# Shaping an antibody against a putative lactate operon regulator

The target is a putative L-lactate dehydrogenase operon regulatory protein from Pseudomonadota, possibly just one domain of it. The binder is an antibody Fv.

Target sequence: MRLADHVVEKLLALVQSRGLQAGQRLPAERQLAEELGVSRTSVREAIQKLASQGVLAARRGDGTYLQSTAPAEWLQDALAPLAA

Starting design: VH: QVQLVESGGGSVQPGRSLRLSCEASGFTFSLDFMHWVRQPPGKGLEWVSSITASGSGTAYADSVKGRFTISRDNARNSLYLQMNSLRLEDTAFYYCAKDIFLPGLDLDDLGYWGQGTLVTVSS VL: QSVLTQPPSASGTPGQRVTISCSGSSSNIGGLPAYWYQQLPGTAPKLLIYRNNRRPSGVPDRFSGSRSGTSASLAISGLRSEDEADYYCAALDDSEDVLVVFGTGTKVTVL

Predicted starting complex, target first:
């Protein structure tokens, strides 16, 4: 499992622990990289993976937003592709 | 208050199996990565295995790969280590540890380890 | 599997400064944060420094950490007899799948 896949799981945990709703903004990529102690590249990769699954939406120059998601089972399905 | 309590240690002969358990409380177990770390008596720390919050990702030290299996039950707040084909060199204190390396965005729960459980492998 | 190299021992008299090196590689200390643990005799390890240079609540400011290149360093200023312990560095290693690596450990003796 690569580092970016671990960052995906931590971003999903953030959504869950903070009770984020659709349309709410995540911390900036630089802040996430700082808080997790990883490169901005790893954070960006994780965001792109979640965006490709419809969980997040990255808006250039404005930040990253939670899209409308299904119930908790949907979040578990978003994690499943990380099991390799 | 974060608590991690290991159990299941004991004395066994080489080739036998043991299953370690770790009961967690005081934090949202299902959102944290977890680790097993061991320390042979009088020696240094050795990482054994890690598991992601969902349980979908696992990793193992080369010395235990193929013999040990990490698992978790998020409904029971429990972490496990199934240890098969035990060897003399597996003798150690085994610690359950909450992840610190990717601590998430809530830093209140830093650096918690259990008290350890002793596994002795001897003939 | 990688390991972080530390000197096996270090010593000082009360009030002195002791430093402990932790040598890694570009896939761990060189690109990812260092962590330090203190282990007093007969106890489980305790987090001393996280993310290179930050102290958890309750850790005195005479403990400090730094990272440069592929090495990390722990400094203990104003050495006290209660600092006699084993010290371990740790980091993630991302050369392939992510692993945790520990240092070989340093026994600090207060003379």
């Amino acid at each position: 499992m690569r580092l970016a896949d671990h960052v995906v799981e931590k971003l999903l945990a953030l959504v869950q622990s903070r009770g984020l709703q659709a349309g709410q903004r995540l911390p900036a990529e630089r802040q996430l990289a700082e808080e997790l102690g990883v490169s901005r590249t790893s954070v960006r990769e994780a965001i792109q993976k979640l965006a490709s699954q419809g969980v997040l939406a990255a808006r250039r120059g404005d930040g990253t937003y939670l899209q409308s998601t299904a119930p908790a089972e949907w979040l578990q399905d978003a994690l499943a592709p990380l099991a390799a | 208050q974060v608590q991690l309590v290991e159990s299941g240690g004991g004395s066994v002969q080489p080739g036998r199996s043991l299953r370690l358990s770790c009961e967690a409380s005081g934090f949202t177990f299902s959102l944290d990565f977890m680790h097993w770390v061991r320390q042979p008596p009088g020696k240094g720390l050795e990482w054994v295995s890690s598991i992601t919050a969902s349980g979908s990702g696992t990793a193992y030290a080369d010395s235990v790969k193929g013999r040990f299996t990490i698992s978790r039950d998020n409904a029971r707040n429990s972490l496990y280590l199934q240890m098969n084909s035990l060897r003399l060199e597996d003798t150690a204190f085994y610690y359950c540890a909450k992840d610190i390396f990717l601590p998430g965005l809530d830093l209140d729960d830093l650096g918690y380890w259990g008290q350890g459980t002793l596994v002795t492998v001897s003939s | 599997q990688s390991v972080l190299t530390q000197p096996p021992s270090a010593s000082g008299t009360p009030g002195q400064r002791v430093t402990i090196s932790c040598s890694g590689s570009s896939s761990n200390i060189g690109g990812l944060p260092a962590y330090w643990y203190q282990q007093l005799p007969g106890t489980a390890p305790k987090l001393l420094i996280y993310r290179n240079n930050r102290r958890p609540s309750g850790v005195p400011d005479r403990f400090s950490g730094s990272r440069s290149g592929t090495s990390a360093s722990l400094a203990i200023s104003g050495l006290r007899s209660e600092d006699e312990a084993d010290y371990y560095c740790a980091a993630l290693d991302d050369s392939e799948d992510v692993l945790v690596v520990f240092g070989t450990g340093t026994k600090v003796t207060v003379l």

The site takes in the target's N-terminal M1 and R2, a helix carrying L3, H6, E9 and K10, the stretch from E34 to G37, and a helical patch around L79. Binder residues are marked HC (heavy chain) or LC (light chain), and numbering is sequential along each chain. All structures and binding outcomes here are computed predictions, and none is measured. Each variant is built on and compared with the baseline, the best design so far.

## HC S54N and LC D97Y

What happens when HC S54N and LC D97Y enlarge two polar side chains? The modelled interaction gets much weaker. In the baseline, HC S54 hydrogen-bonds to target E9 through both backbone and side chain and touches target L79, while LC D97 bonds to the backbone of target M1. The variant cannot be placed reliably, so crowding is only a possible cause.

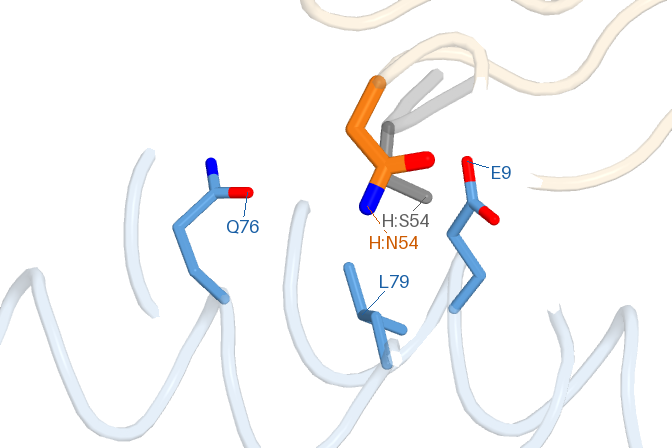
HC S54N is shown near target E9, Q76 and L79, with the old side chain gray, the new one orange and target residues blue. Throughout, dashed lines are the polar contacts of just the one model drawn; the text goes by what most predictions agree on, which may be fewer bonds.

## LC E96N and LC V98E

Can CDR-L3 move its negative charge through LC E96N and LC V98E? The pair brings a large predicted loss. The original residues make backbone hydrogen bonds to target R2 and M1 respectively, and LC V98 nestles against target R2, L3 and H6. No dependable complex emerges. Glutamate may suit the valine's niche poorly, but the two effects cannot be separated.

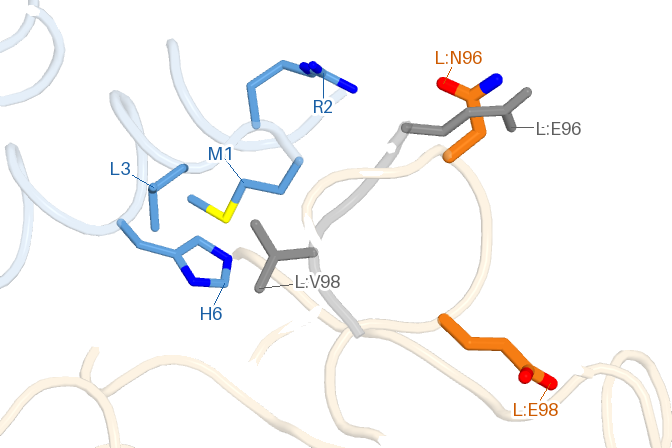
LC E96N and LC V98E are overlaid on the baseline pose beside target M1, R2, L3 and H6.

## HC F33Y

Does the extra hydroxyl of HC F33Y matter? The prediction is essentially unchanged, and the baseline stays. Either ring lies against target H6, E9 and K10. Tyrosine adds a hydrogen bond to target H6, but HC T52 loses its bond to target E9, and the two changes may cancel.

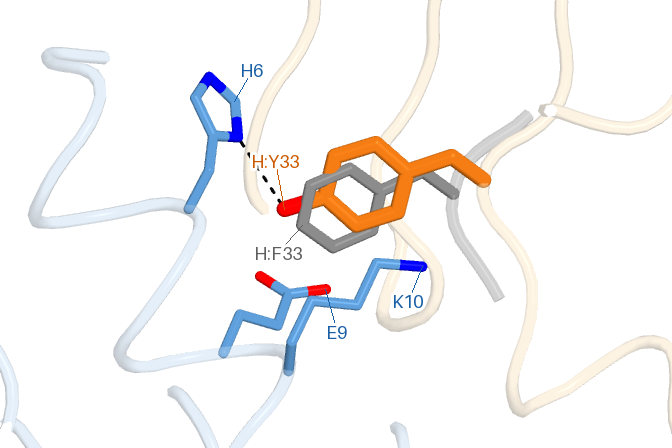
HC F33Y is shown with target H6, E9 and K10.

## HC S54G and LC D97G

What if HC S54G and LC D97G remove two side chains altogether? This is strongly disfavored by the calculation, which finds no trustworthy arrangement. Glycine lacks the hydroxyl that HC S54 offers target E9 and the carboxylate that LC D97 offers target M1. Since larger and smaller replacements both fare badly, at least one of these side chains probably makes a specific fit.

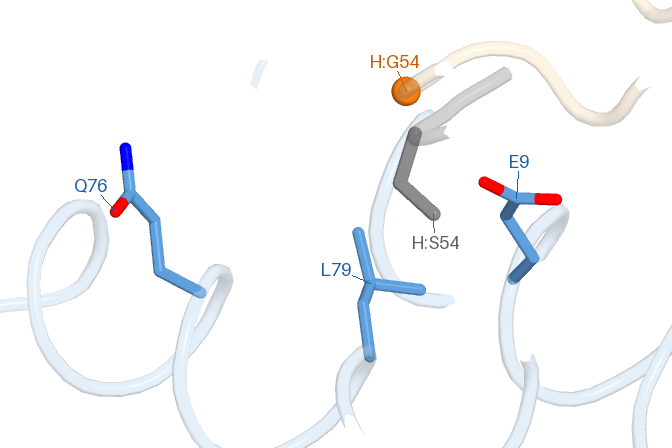
HC S54G appears beside target E9, Q76 and L79.

## HC F33L and LC S95T

How do the conservative substitutions HC F33L and LC S95T fare? They are expected to hurt considerably. HC F33 spans target H6, E9 and K10, whereas LC S95 only grazes target R2. Losing the broad ring, which tyrosine preserves, seems the likelier cause, although the substitutions come together and the variant's placement is uncertain.

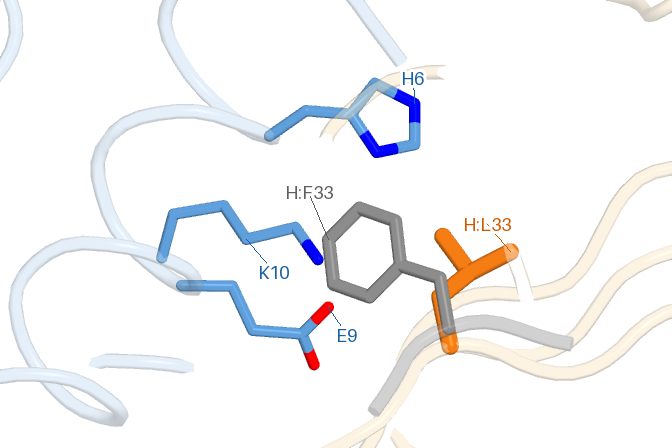
HC F33L is drawn with target H6, E9 and K10.

## HC A53S

What does a hydroxyl in CDR-H2 do, as in HC A53S? The modelled interaction gets stronger, and this variant becomes the baseline. Alanine bonds to target E9 only through its backbone. Serine keeps that bond and adds another from its side chain. A carboxylate can accept several hydrogen bonds, which plausibly explains the value of one more small donor.

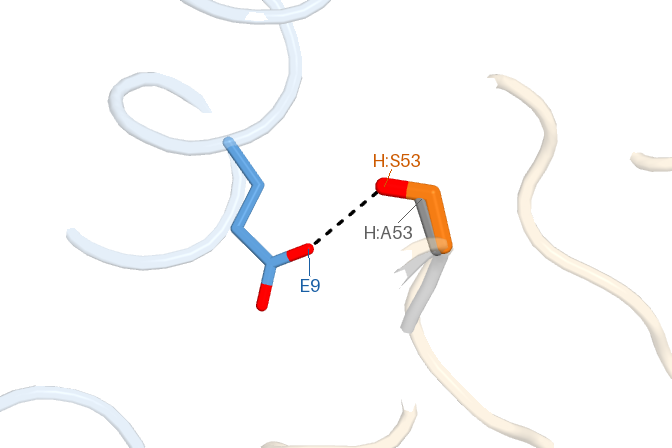
HC A53S is shown next to target E9.

## LC V98K

Would a positive charge from LC V98K suit the target's N-terminus? The result is a large predicted loss, with no reliable pose. Lysine replaces a compact hydrophobic group lying against target R2, L3 and H6, and may be repelled by the arginine. The earlier glutamate variant also fares badly, so a need for nonpolar packing fits both cases better than charge sign alone.

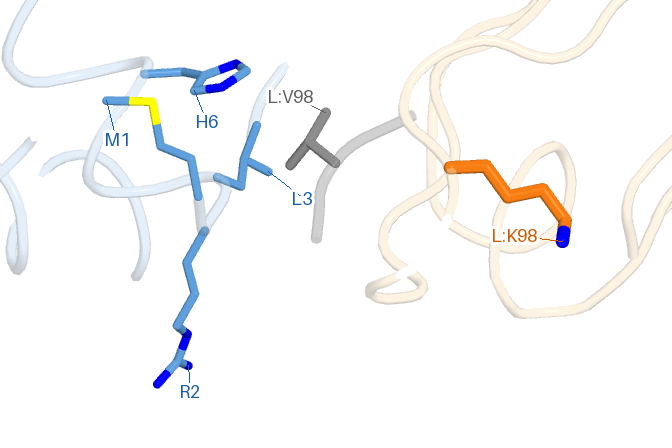
LC V98K is superimposed on the baseline pose near target M1, R2, L3 and H6.

## HC D32E and HC P103G

What follows when HC D32E lengthens an acid and HC P103G loosens CDR-H3? The pair is favored by the calculation, and both join the baseline. HC D32 hardly reaches target K10, but glutamate, one methylene longer, forms a salt bridge with it. HC position 103 only skims target E35 and L36 before and after. The bridge is the visible explanation, though backbone freedom may also contribute.

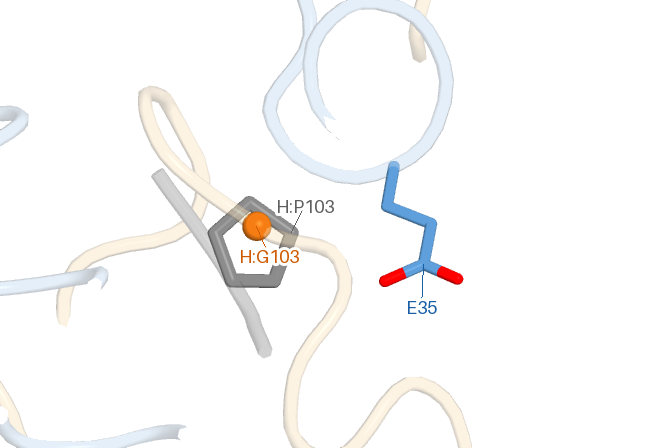
HC P103G is shown beside target E35.

## HC T52M and LC R54Y

Can the less polar side chains of HC T52M and LC R54Y serve here? The modelled interaction gets weaker. Methionine touches target M1, H6 and E9 but lacks threonine's hydrogen bond to E9. Tyrosine scarcely meets target E34, where arginine makes a salt bridge. Both target acids lose a partner, and either loss could be responsible.

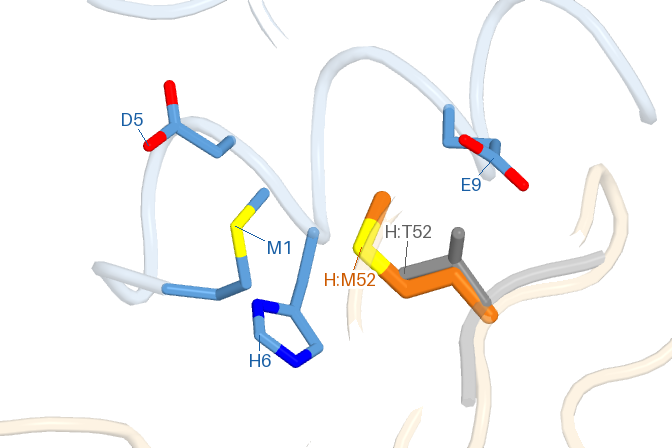
HC T52M appears among target M1, D5, H6 and E9.

## HC S53F

How does a ring compare with a hydroxyl in HC S53F? The exchange is expected to hurt. Phenylalanine rests against target E9 and A13, but serine's hydrogen bond to E9 is gone. Nonpolar contact seems a poor substitute for a donor beside this carboxylate.

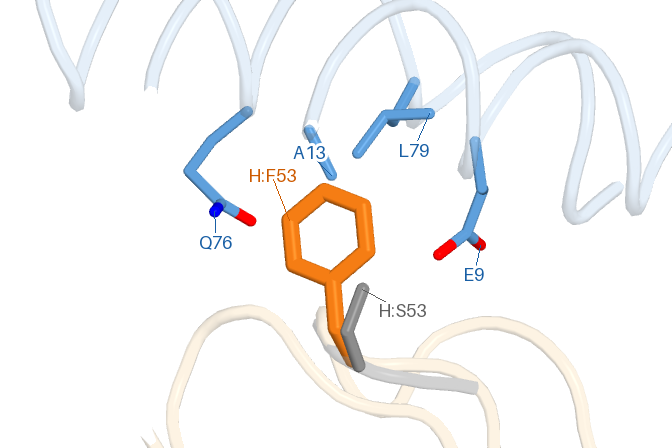
HC S53F is drawn with target E9, A13, Q76 and L79.

## HC G104K

What comes of placing lysine near a target acid with HC G104K? The calculation strongly disfavors it. In the baseline, HC G104 shares a backbone-to-backbone hydrogen bond with target E35. Lysine makes only glancing contact there, with no salt bridge, and LC D97 also loses its packing against target M1. Glycine may permit a close approach that a long side chain prevents.

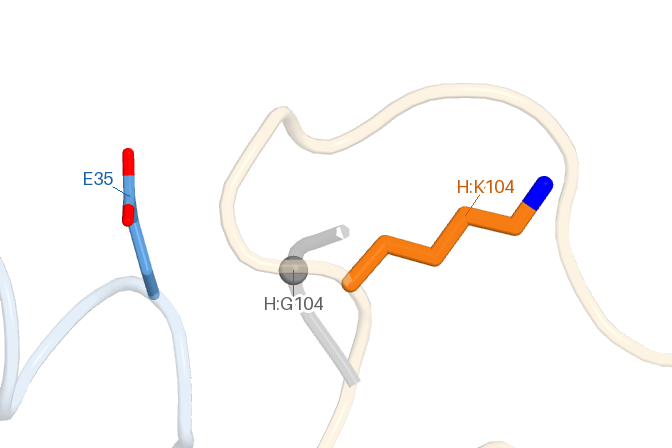
HC G104K is shown near target E35.

## HC S56I and LC L92Y

What is the effect of adding bulk through HC S56I and LC L92Y? It is a predicted gain, and both are carried forward. HC position 56 gives up a hydrogen bond to target E9 and instead packs against target L75, Q76 and L79, a leucine-rich patch that should suit isoleucine. LC position 92 stays peripheral, brushing target L3 and now H6.

Elsewhere, HC L102 gains contact with target V7 and L36, and HC T52 trades target M1 for H6. Broader hydrophobic packing is a reasonable explanation, but neither substitution is tested alone.

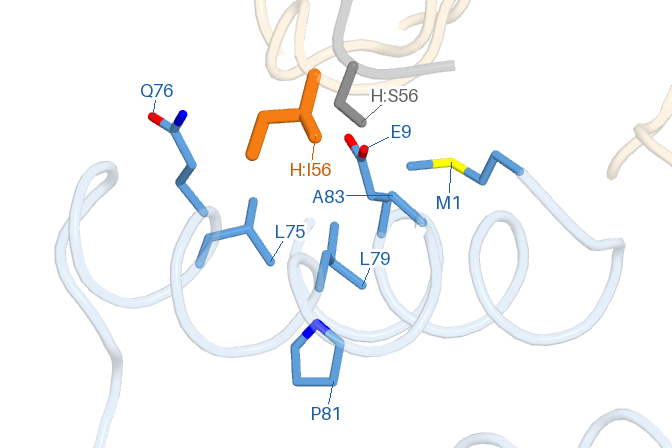
HC S56I appears with nearby target residues, including E9, L75, Q76 and L79.

## LC D94V

Does LC D94V make a difference beside a target leucine? The modelled interaction stays about the same, so the baseline keeps aspartate. Both side chains lie against target L3, and a new contact between HC I56 and target A83 brings no evident benefit.

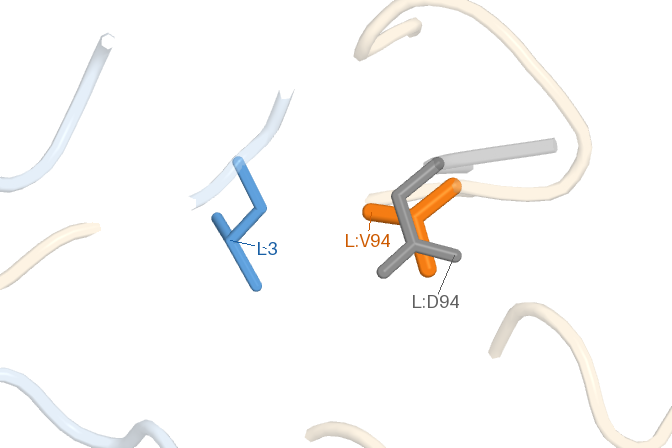
LC D94V is shown beside target L3.

## HC L102H

Can a polar ring stand in for leucine through HC L102H? The predicted loss is large. Leucine sits among target H6, V7, K10 and L36. Histidine instead hydrogen-bonds to the backbone of target E35 and G37, and the binder shifts. Despite some new contacts, HC E32 loses its bridge to target K10, HC L31 leaves target A13, and HC T52 leaves target H6. Leucine appears to anchor the original pose.

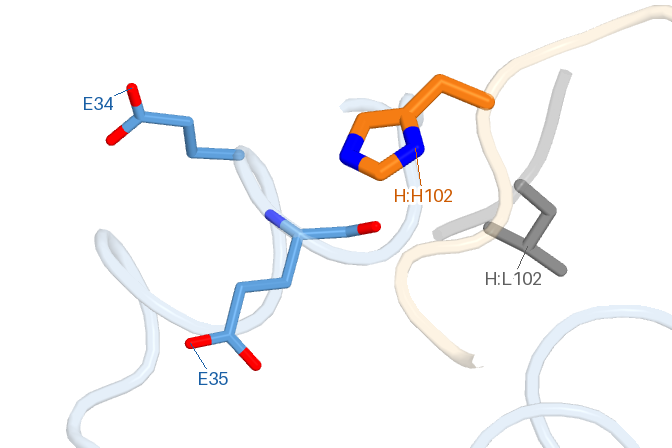
HC L102H is shown near target E34 and E35, with the baseline binder laid onto the variant's pose.

## LC L32F

What does a larger hydrophobe at the interface edge do in LC L32F? The modelled interaction gets far weaker. Phenylalanine packs against target L3, which leucine hardly reaches, but the heavy-chain contacts rearrange. HC D99 replaces HC E32 as the partner of target K10, HC L102 loses target V7, and HC T52 moves from target H6 to M1. The ring may disturb the overall fit, though these exchanges do not clearly explain so large a loss.

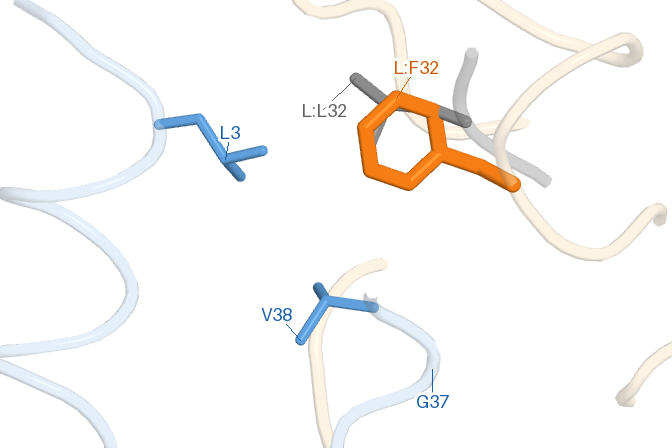
LC L32F is drawn with target L3, G37 and V38.

## What this target wants

The best design carries HC D32E, HC A53S, HC S56I, HC P103G and LC L92Y. Its interface is confidently modelled, and the calculation favors it far above the start.

Final design: VH: QVQLVESGGGSVQPGRSLRLSCEASGFTFSLEFMHWVRQPPGKGLEWVSSITSSGIGTAYADSVKGRFTISRDNARNSLYLQMNSLRLEDTAFYYCAKDIFLGGLDLDDLGYWGQGTLVTVSS VL: QSVLTQPPSASGTPGQRVTISCSGSSSNIGGLPAYWYQQLPGTAPKLLIYRNNRRPSGVPDRFSGSRSGTSASLAISGLRSEDEADYYCAAYDDSEDVLVVFGTGTKVTVL

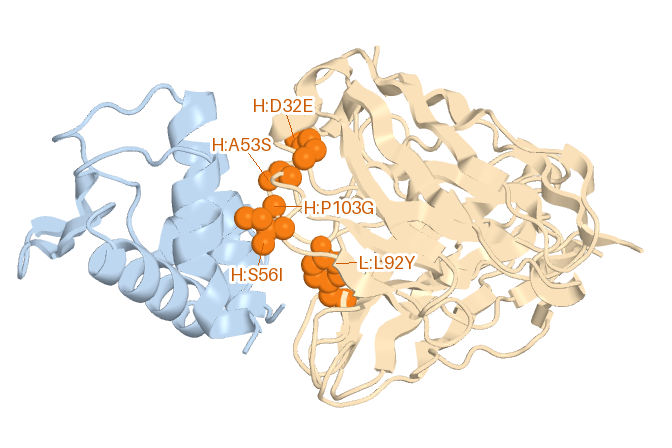
The final complex is shown with the target pale blue, the binder pale orange and the side chains that differ from the start as orange spheres.

The predictions favor small hydroxyl-bearing side chains at HC 52, 53 and 54 around target E9, and an aromatic ring at HC 33 along the same helix. They also favor designs that pair HC E32 with target K10 and LC R54 with target E34, and that keep LC D97 on target M1. Aliphatic side chains supply much of the packing: HC L102 between target V7 and L36, HC I56 against target L75 and L79, and LC V98 beside target L3. Several of these preferences rest only on paired substitutions.

The predictions argue against charge at LC 98, a polar ring at HC 102, phenylalanine at HC 53 or LC 32, and a long side chain in place of HC G104. A new local contact is not expected to help if it unsettles the network around target H6, E9 and K10.